# Designing a nanobody against a Barwin domain-containing protein

The target is a Barwin domain-containing protein from Xylariales, possibly just one domain of it.

Target sequence: MFSLTKIVAAVGLVATSAVAFTGDLTHYDAGLGACGWTNTASDMIVALAIAQYGTDANPNNAAVCGKQIAINYNGKTVVAEVVDKCWGCASGDIDVSNAVFSQLTDLGVGRVQVTWDFI

Starting nanobody, numbered sequentially like the target: QVQLVETGGGLVQAGGSLRLSCAASGRTDGIDIMAWFRQAPGTEREFVALIEWDGSTEYADSVKGRFVISRDNDKNMAYLQMNSLKSEDTAIYYCGAYAGVWNEDLGGPVYEHYWGQGTQVTVSS

Folding the sequences together gives this model.
């Protein structure tokens, strides 16, 4: 005896963040970046560690150039565009413009742990 | 605030080996990552290898399997063992460090990249 066909599609409620990164957030002086663009401290931009940016001899060719990430800290979310690489960043760490960092916490903190993912 | 000095460069035949050393001095207790870059005439400075404080490494594709980076955290040294050298490895090799240094105006650390003066590696055919 049997009365049902309730196939509940697991809704796309898990579409996010199965591969989210955890790492440290720092801030840097923007300028000419590895993607070949010039930015300023007021732009919403990020430099990725080499592990996420890649090691192509021409850094302008990196597939991540121009992609956006969402950065989460203490219930705040900020979006930044990938424009550079940070060779001094450990894998999963990100280095952002002052504009991005200051929306999340005070510049004087210098380094905080965040989560982030590509969007 | 951090000074880096490279040694070990020189002339070597293709297929040979060299080992580069980088000594860090000054404010070294904030050094997170040490790295090697290189620059051939008429090109941009190119990433070669990095090593994190915990020993994790990344390599440029062009040197994987031939070069090995290592570090001695107690001595603030980084090393680049270069094997199976090719003429295209000819370049000036620069040591780099990424370090958090206290900034009085912000009341906290600021993370910056530091460079050495470079050491020439020449691979003859």
């Amino acid at each position: 005896m049997f009365s049902l066909t309730k196939i509940v599609a697991a809704v796309g409620l898990v579409a996010t963040s199965a591969v989210a990164f955890t790492g440290d957030l720092t801030h840097y002086d923007a300028g000419l970046g590895a993607c070949g663009w010039t930015n300023t401290a007021s732009d919403m931009i990020v430099a990725l560690a080499i592990a996420q940016y890649g090691t192509d001899a021409n850094p302008n060719n990196a597939a991540v150039c121009g992609k956006q990430i969402a950065i989460n800290y203490n219930g705040k979310t900020v979006v930044a565009e990938v424009v550079d690489k940070c060779w001094g960043c450990a894998s999963g760490d990100i280095d952002v413009s002052n504009a991005v960092f200051s929306q999340l916490t005070d510049l004087g903190v210098g380094r905080v742990q965040v989560t982030w993912d590509f969007i | 605030q951090v000074q880096l000095v490279e040694t070990g460069g020189g002339l070597v035949q293709a297929g040979g080996s060299l080992r580069l050393s980088c000594a860090a001095s000054g404010r070294t207790d904030g050094i997170d990552i040490m790295a090697w870059f290189r620059q051939a005439p008429g090109t941009e400075r190119e990433f070669v290898a990095l090593i994190e404080w915990d020993g994790s490494t990344e390599y440029a594709d062009s040197v994987k399997g031939r070069f090995v980076i290592s570090r001695d955290n107690d001595k603030n040294m980084a090393y680049l063992q270069m094997n199976s050298l090719k003429s295209e490895d000819t370049a000036i090799y620069y040591c780099g460090a990424y370090a958090g240094v206290w900034n009085e105006d912000l009341g906290g650390p600021v993370y910056e990249h530091y460079w050495g003066q470079g050491t020439q590696v020449t691979v003859s055919s």

Every structure and binding outcome here is computed, not measured.

1. Binder Y98 hydrogen-bonds to target T26 and packs against C86 and G88, while binder G107 and Y114 graze target G108 and W87, respectively. What do Y98M, G107R and Y114N do together? The mutant underperforms badly in silico, so the starting design remains the running best. No reliable binding pose emerges. Losing the hydrogen bond may matter, but no single replacement can be blamed.

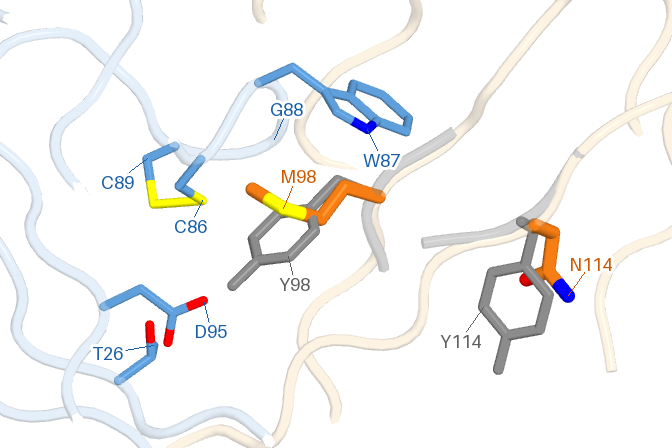
Y98M and Y114N overlaid on the earlier pose near target T26 and W87, with old side chains gray, new ones orange and target residues blue. These views use one predicted model apiece and draw its polar contacts as dashes; the text follows the consensus of the predictions, so the two can differ.

2. What about Y114F alone, at the CDR3 position that brushes target W87? It is predicted to be beneficial and is carried forward. F114 still only brushes W87, while binder P109 gains packing against target G110. The benefit may be indirect, through how the loop settles.

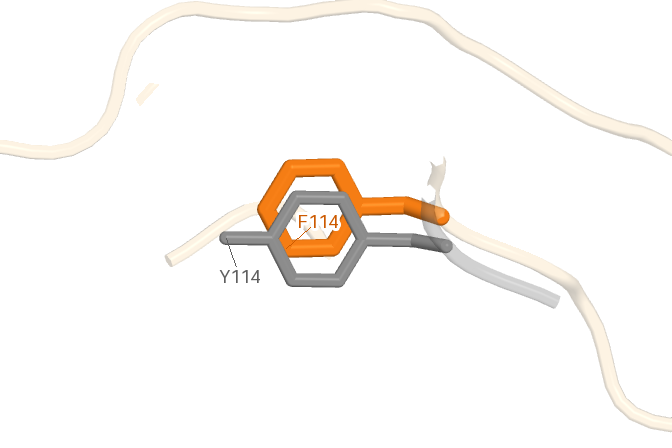
Y114F, with no target residue close enough to draw.

3. Binder I33 in CDR1 rests on target W87 through A90, E52 in CDR2 meets A90 and the S91 backbone, and Y98 meets T26, C86 and G88. How does the combination of I33A, E52M and Y98R fare? Predicted affinity increases greatly, making this the running best. A33 touches only G88, M52 packs against C89 and A90, and binder D32 no longer sits near the like-charged target D93. R98 keeps tyrosine's contacts and adds a salt bridge to target D95, plausibly outweighing its proximity to the positive target R111. This mutant alone cannot apportion the credit.

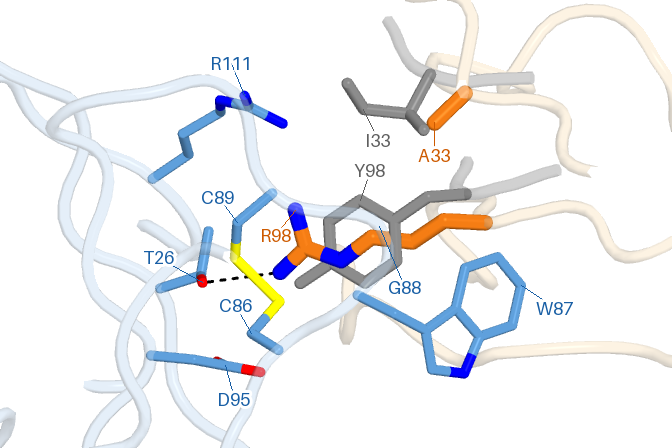
Y98R and I33A with target T26, C86 through C89, D95 and R111.

4. Binder R98 now pairs with target D95 and contacts T26, C86 and G88. What follows from the reversion R98Y? It is computed to be strongly unfavorable, and arginine stays. Tyrosine lies along target C86 through C89 without the salt bridge or the T26 hydrogen bond. Packing apparently cannot make up for those polar interactions.

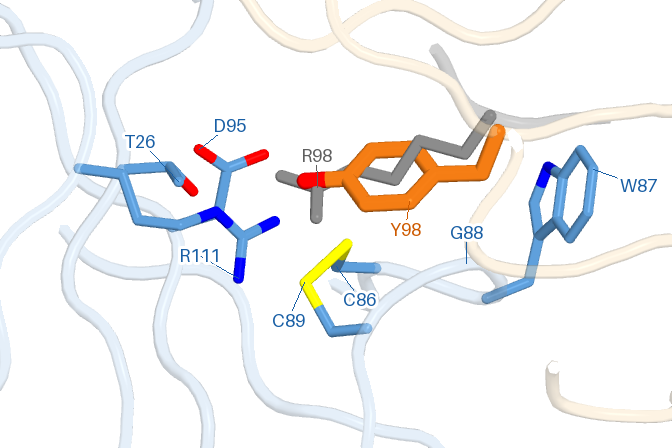
R98Y with target T26, C86 through C89, D95 and R111.

5. Binder F114 has only a glancing contact with target W87. What is the effect of F114G? The mutant is inferior by the score and is dropped. G114 makes no lasting target contact. The ring may support CDR3, whereas glycine would loosen it.

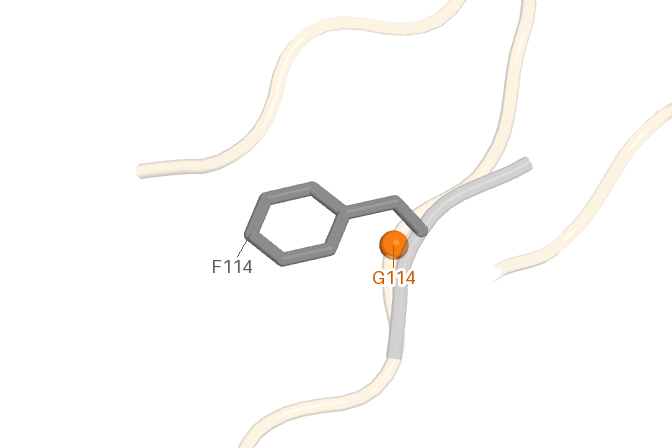
F114G, with no target residue in drawing range.

6. Binder L50 in CDR2 lightly touches target W87, G88 and C89. What happens with L50Y? Predicted affinity decreases sharply, so leucine remains. Tyrosine reaches target I50 and hydrogen-bonds to the C89 backbone, but binder M52 loses its packing against C89. The larger ring probably disturbs the fit of its neighbor.

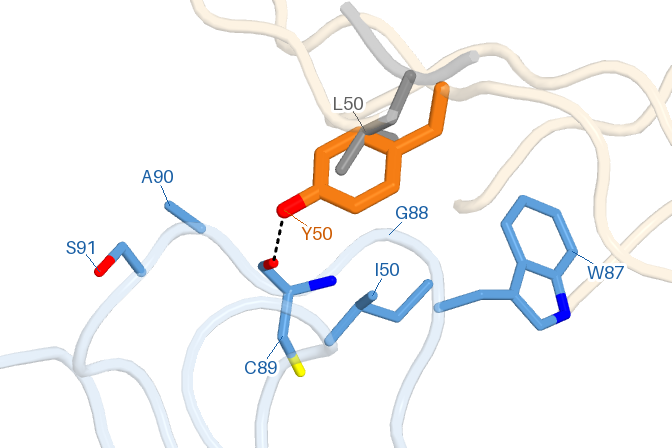
L50Y with target I50 and W87 through S91.

7. Binder M52 rests on target C89 and A90, R98 pairs with target D95, and binder G108 skims target G108. How do M52E, R98F and G108A perform together? They are predicted to be highly deleterious and are discarded. The model finds no dependable pose. Losing arginine is a likely cause, given mutant 4, though the other replacements may contribute.

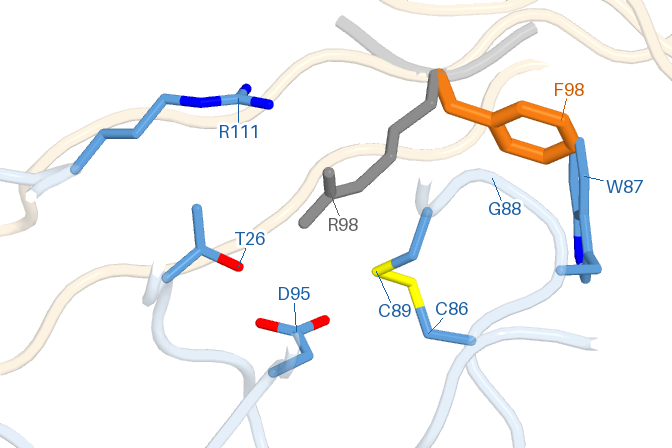
R98F overlaid on the earlier pose, with target T26, D95 and R111.

8. Binder R98 lies near both the negative D95 and the positive R111 of the target. What does the charge reversal R98E do? It is far inferior by the score and is not kept. The binder can no longer be placed with confidence. Repulsion from D95 presumably counts for more than any attraction to R111.

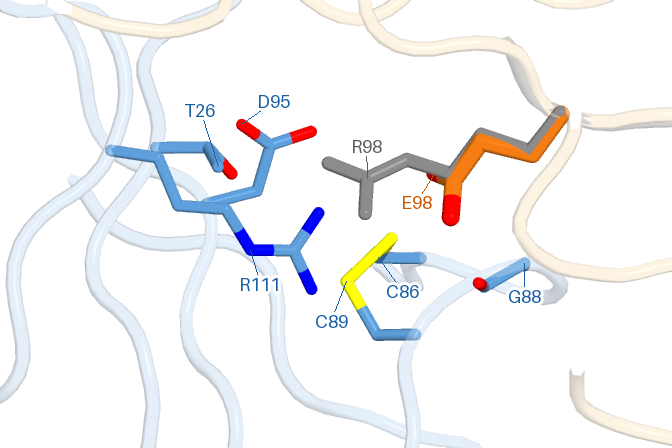
R98E overlaid on the earlier pose, with target T26, D95 and R111.

9. Binder P109 in CDR3 packs against target G110. How does P109E compare? It underperforms by a wide margin in silico, so proline stays. Glutamate only grazes target H27 and G110, and binder E112 comes near the like-charged target D29. Lost packing and a less rigid loop could both contribute.

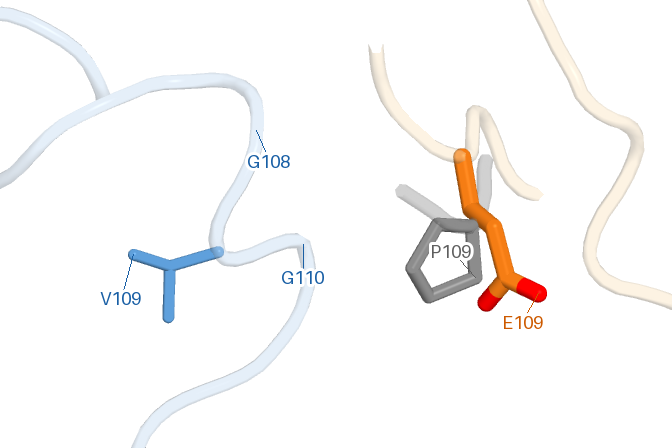
P109E with target G108, V109 and G110.

10. Binder G96, at the base of CDR3, just reaches target W87. What comes of G96R? It is computed to be very unfavorable and is set aside. No trustworthy pose remains. There is probably too little room beside the tryptophan for a long, charged side chain.

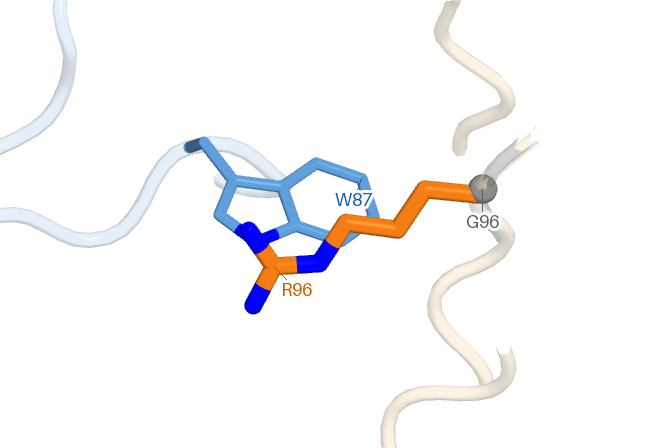
G96R overlaid on the earlier pose, with target W87.

11. Binder G107 makes slight contact with target G108. What does G107A change? It is predicted to be neutral, and the running best keeps glycine. Alanine makes the same slight contact, so a methyl group seems to fit without adding anything.

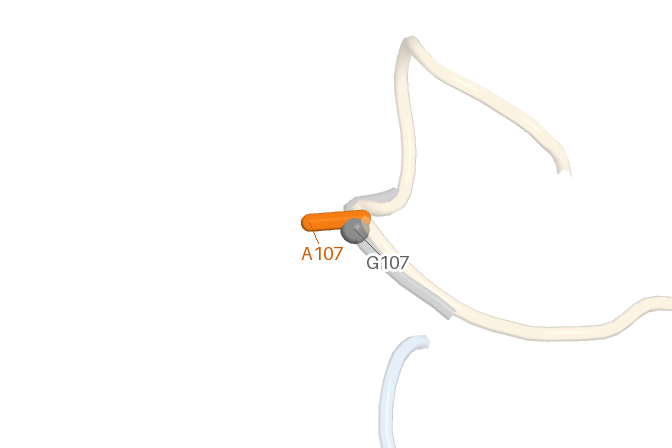
G107A, with no target residue near enough to show.

12. Binder R98 hydrogen-bonds to target T26 and forms a salt bridge with D95. How does the polar but uncharged replacement R98Q fare? Predicted affinity decreases steeply, and arginine is retained. The pose becomes uncertain. Glutamine can donate hydrogen bonds, but it likely lacks the reach and charge that suit this site.

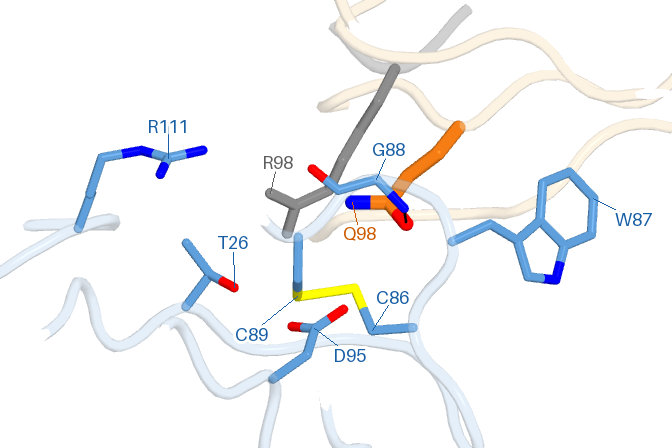
R98Q with target T26, C86 through C89, D95 and R111.

13. Binder D29 in CDR1 has no stable target contact, M52 rests on target C89 and A90, and Y111 rests on target T26 and R111. What is the net effect of D29F, M52E and Y111F? The mutant is about level by the score and is not adopted. F29 stays off the target, E52 trades C89 for a hydrogen bond to the S91 backbone, and F111 keeps tyrosine's contacts. Binder A33 gains a backbone hydrogen bond with target G88, while binder P109 leaves target G110. Gains and losses may cancel.

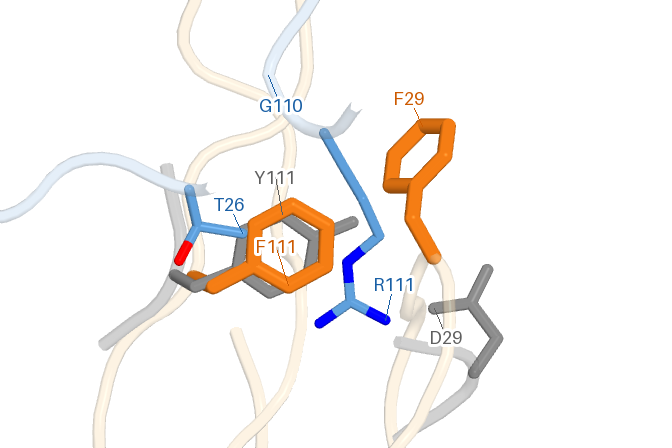
Y111F and D29F with target T26, G110 and R111.

14. Binder L50 sits at the edge of target W87, G88 and C89. What does its isomer do in L50I? The replacement is predicted to be neutral, so leucine stays. Isoleucine packs against W87. Together with mutant 6, this suggests room for a medium aliphatic side chain but not a large ring.

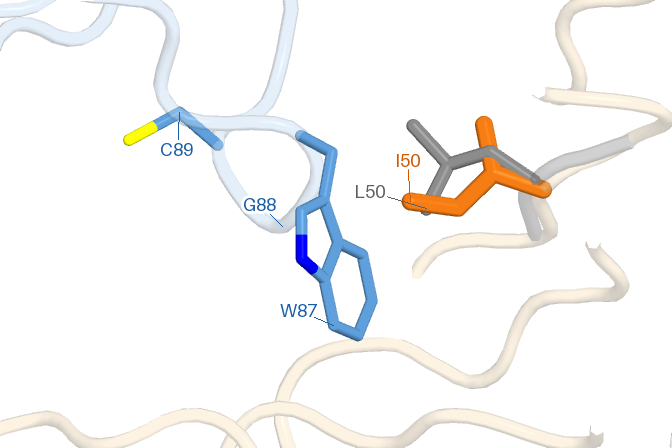
L50I with target W87, G88 and C89.

15. Binder D29 makes no persistent contact with the target. What does D29F do on its own? It is computed to be favorable and joins the running best. F29 also stays clear of the target, while packing against target G110 passes from binder P109 to Y111. These contacts do not clearly explain the gain. The result does suggest that M52E and Y111F jointly offset it in mutant 13.

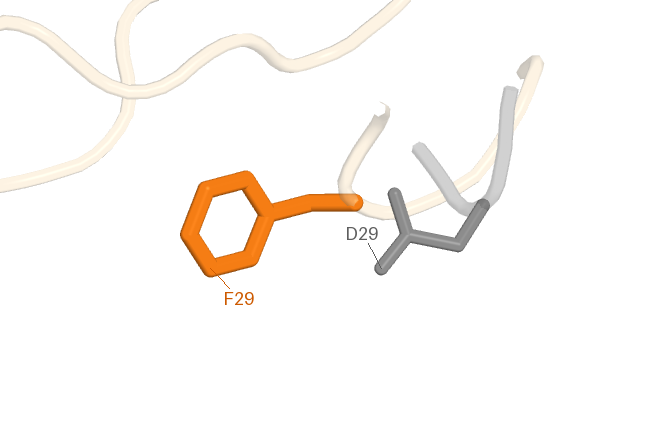
D29F, with the old binder overlaid on the new pose and no target residue in range.

16. Binder L106 in CDR3 packs against target L107. How does L106M perform? Predicted affinity is essentially unchanged, and leucine is kept. Methionine retains L107 and also reaches target H27, so either hydrophobic side chain appears to serve.

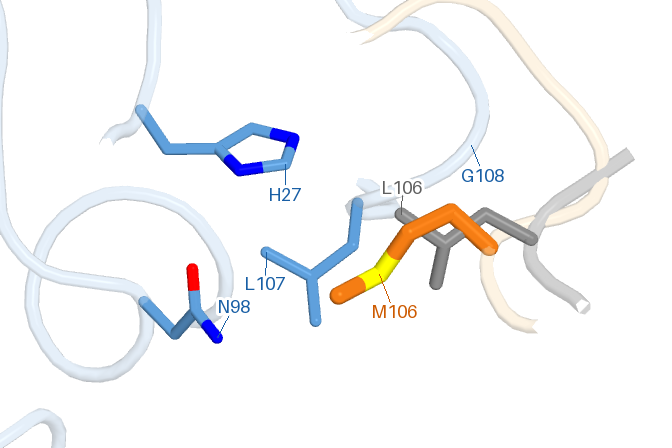
L106M with target H27, N98, L107 and G108.

17. Binder D32 forms a salt bridge with target R111, binder G108 skims target G108, and binder Y111 lies against target T26, G110 and R111. What results from D32Q, G108V and Y111F? The mutant is predicted to be strongly deleterious and is rejected. Its pose cannot be modelled reliably. Since mutant 13 kept its pose with Y111F, the lost salt bridge or valine's bulk is the likelier cause, though neither was tested alone.

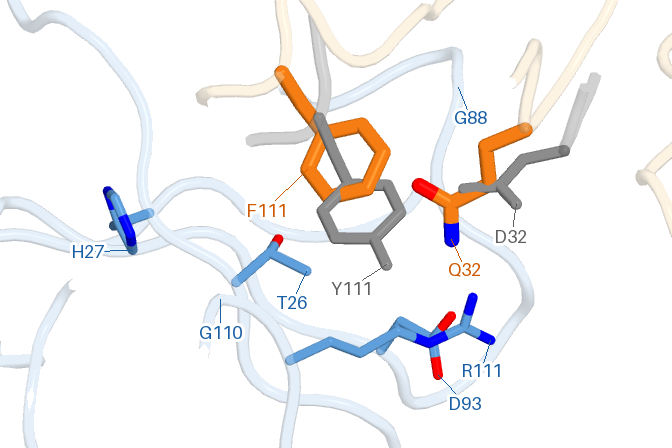
Y111F and D32Q with target T26, H27, G88, D93, G110 and R111.

The best design overall is mutant 15, which carries D29F, I33A, E52M, Y98R and Y114F. It far outperforms the start in silico and has a confidently predicted interface.

Final sequence: QVQLVETGGGLVQAGGSLRLSCAASGRTFGIDAMAWFRQAPGTEREFVALIMWDGSTEYADSVKGRFVISRDNDKNMAYLQMNSLKSEDTAIYYCGARAGVWNEDLGGPVYEHFWGQGTQVTVSS

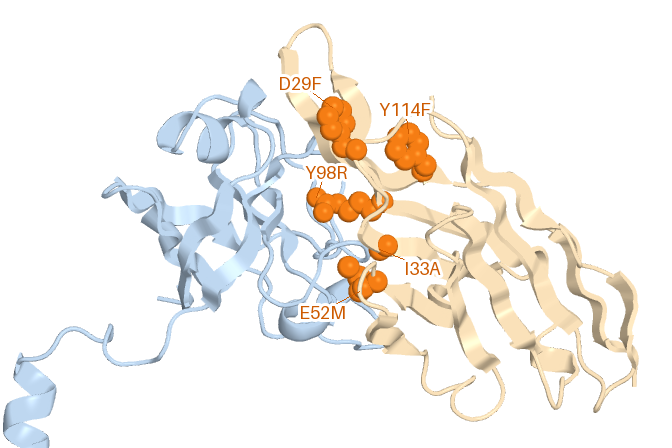
The final complex, with the target pale blue, the binder pale orange and side chains that differ from the start as orange spheres.

The predictions favor a binder that wraps the target's C86 to A90 loop while pairing with nearby charges. Arginine at binder position 98, reaching target D95 and T26, is the clearest preference, since tyrosine, glutamate and glutamine all do much worse. Binder D32 supplies an acidic partner for target R111, and an aromatic ring at binder 111 covers target T26, G110 and R111.

Target W87 is surrounded by binder A35, F37, L50, H113 and W115, a largely hydrophobic set, with H113 also hydrogen-bonding to the G88 backbone. Binder A33 and M52 cover the rest of that loop, although their separate contributions are unresolved. The models also favor phenylalanine at binder 29 and 114, despite little or no direct contact, and accept leucine or methionine at 106. They argue against a large ring at binder 50, a long charged side chain at 96, glutamate in place of P109 and glycine at 114.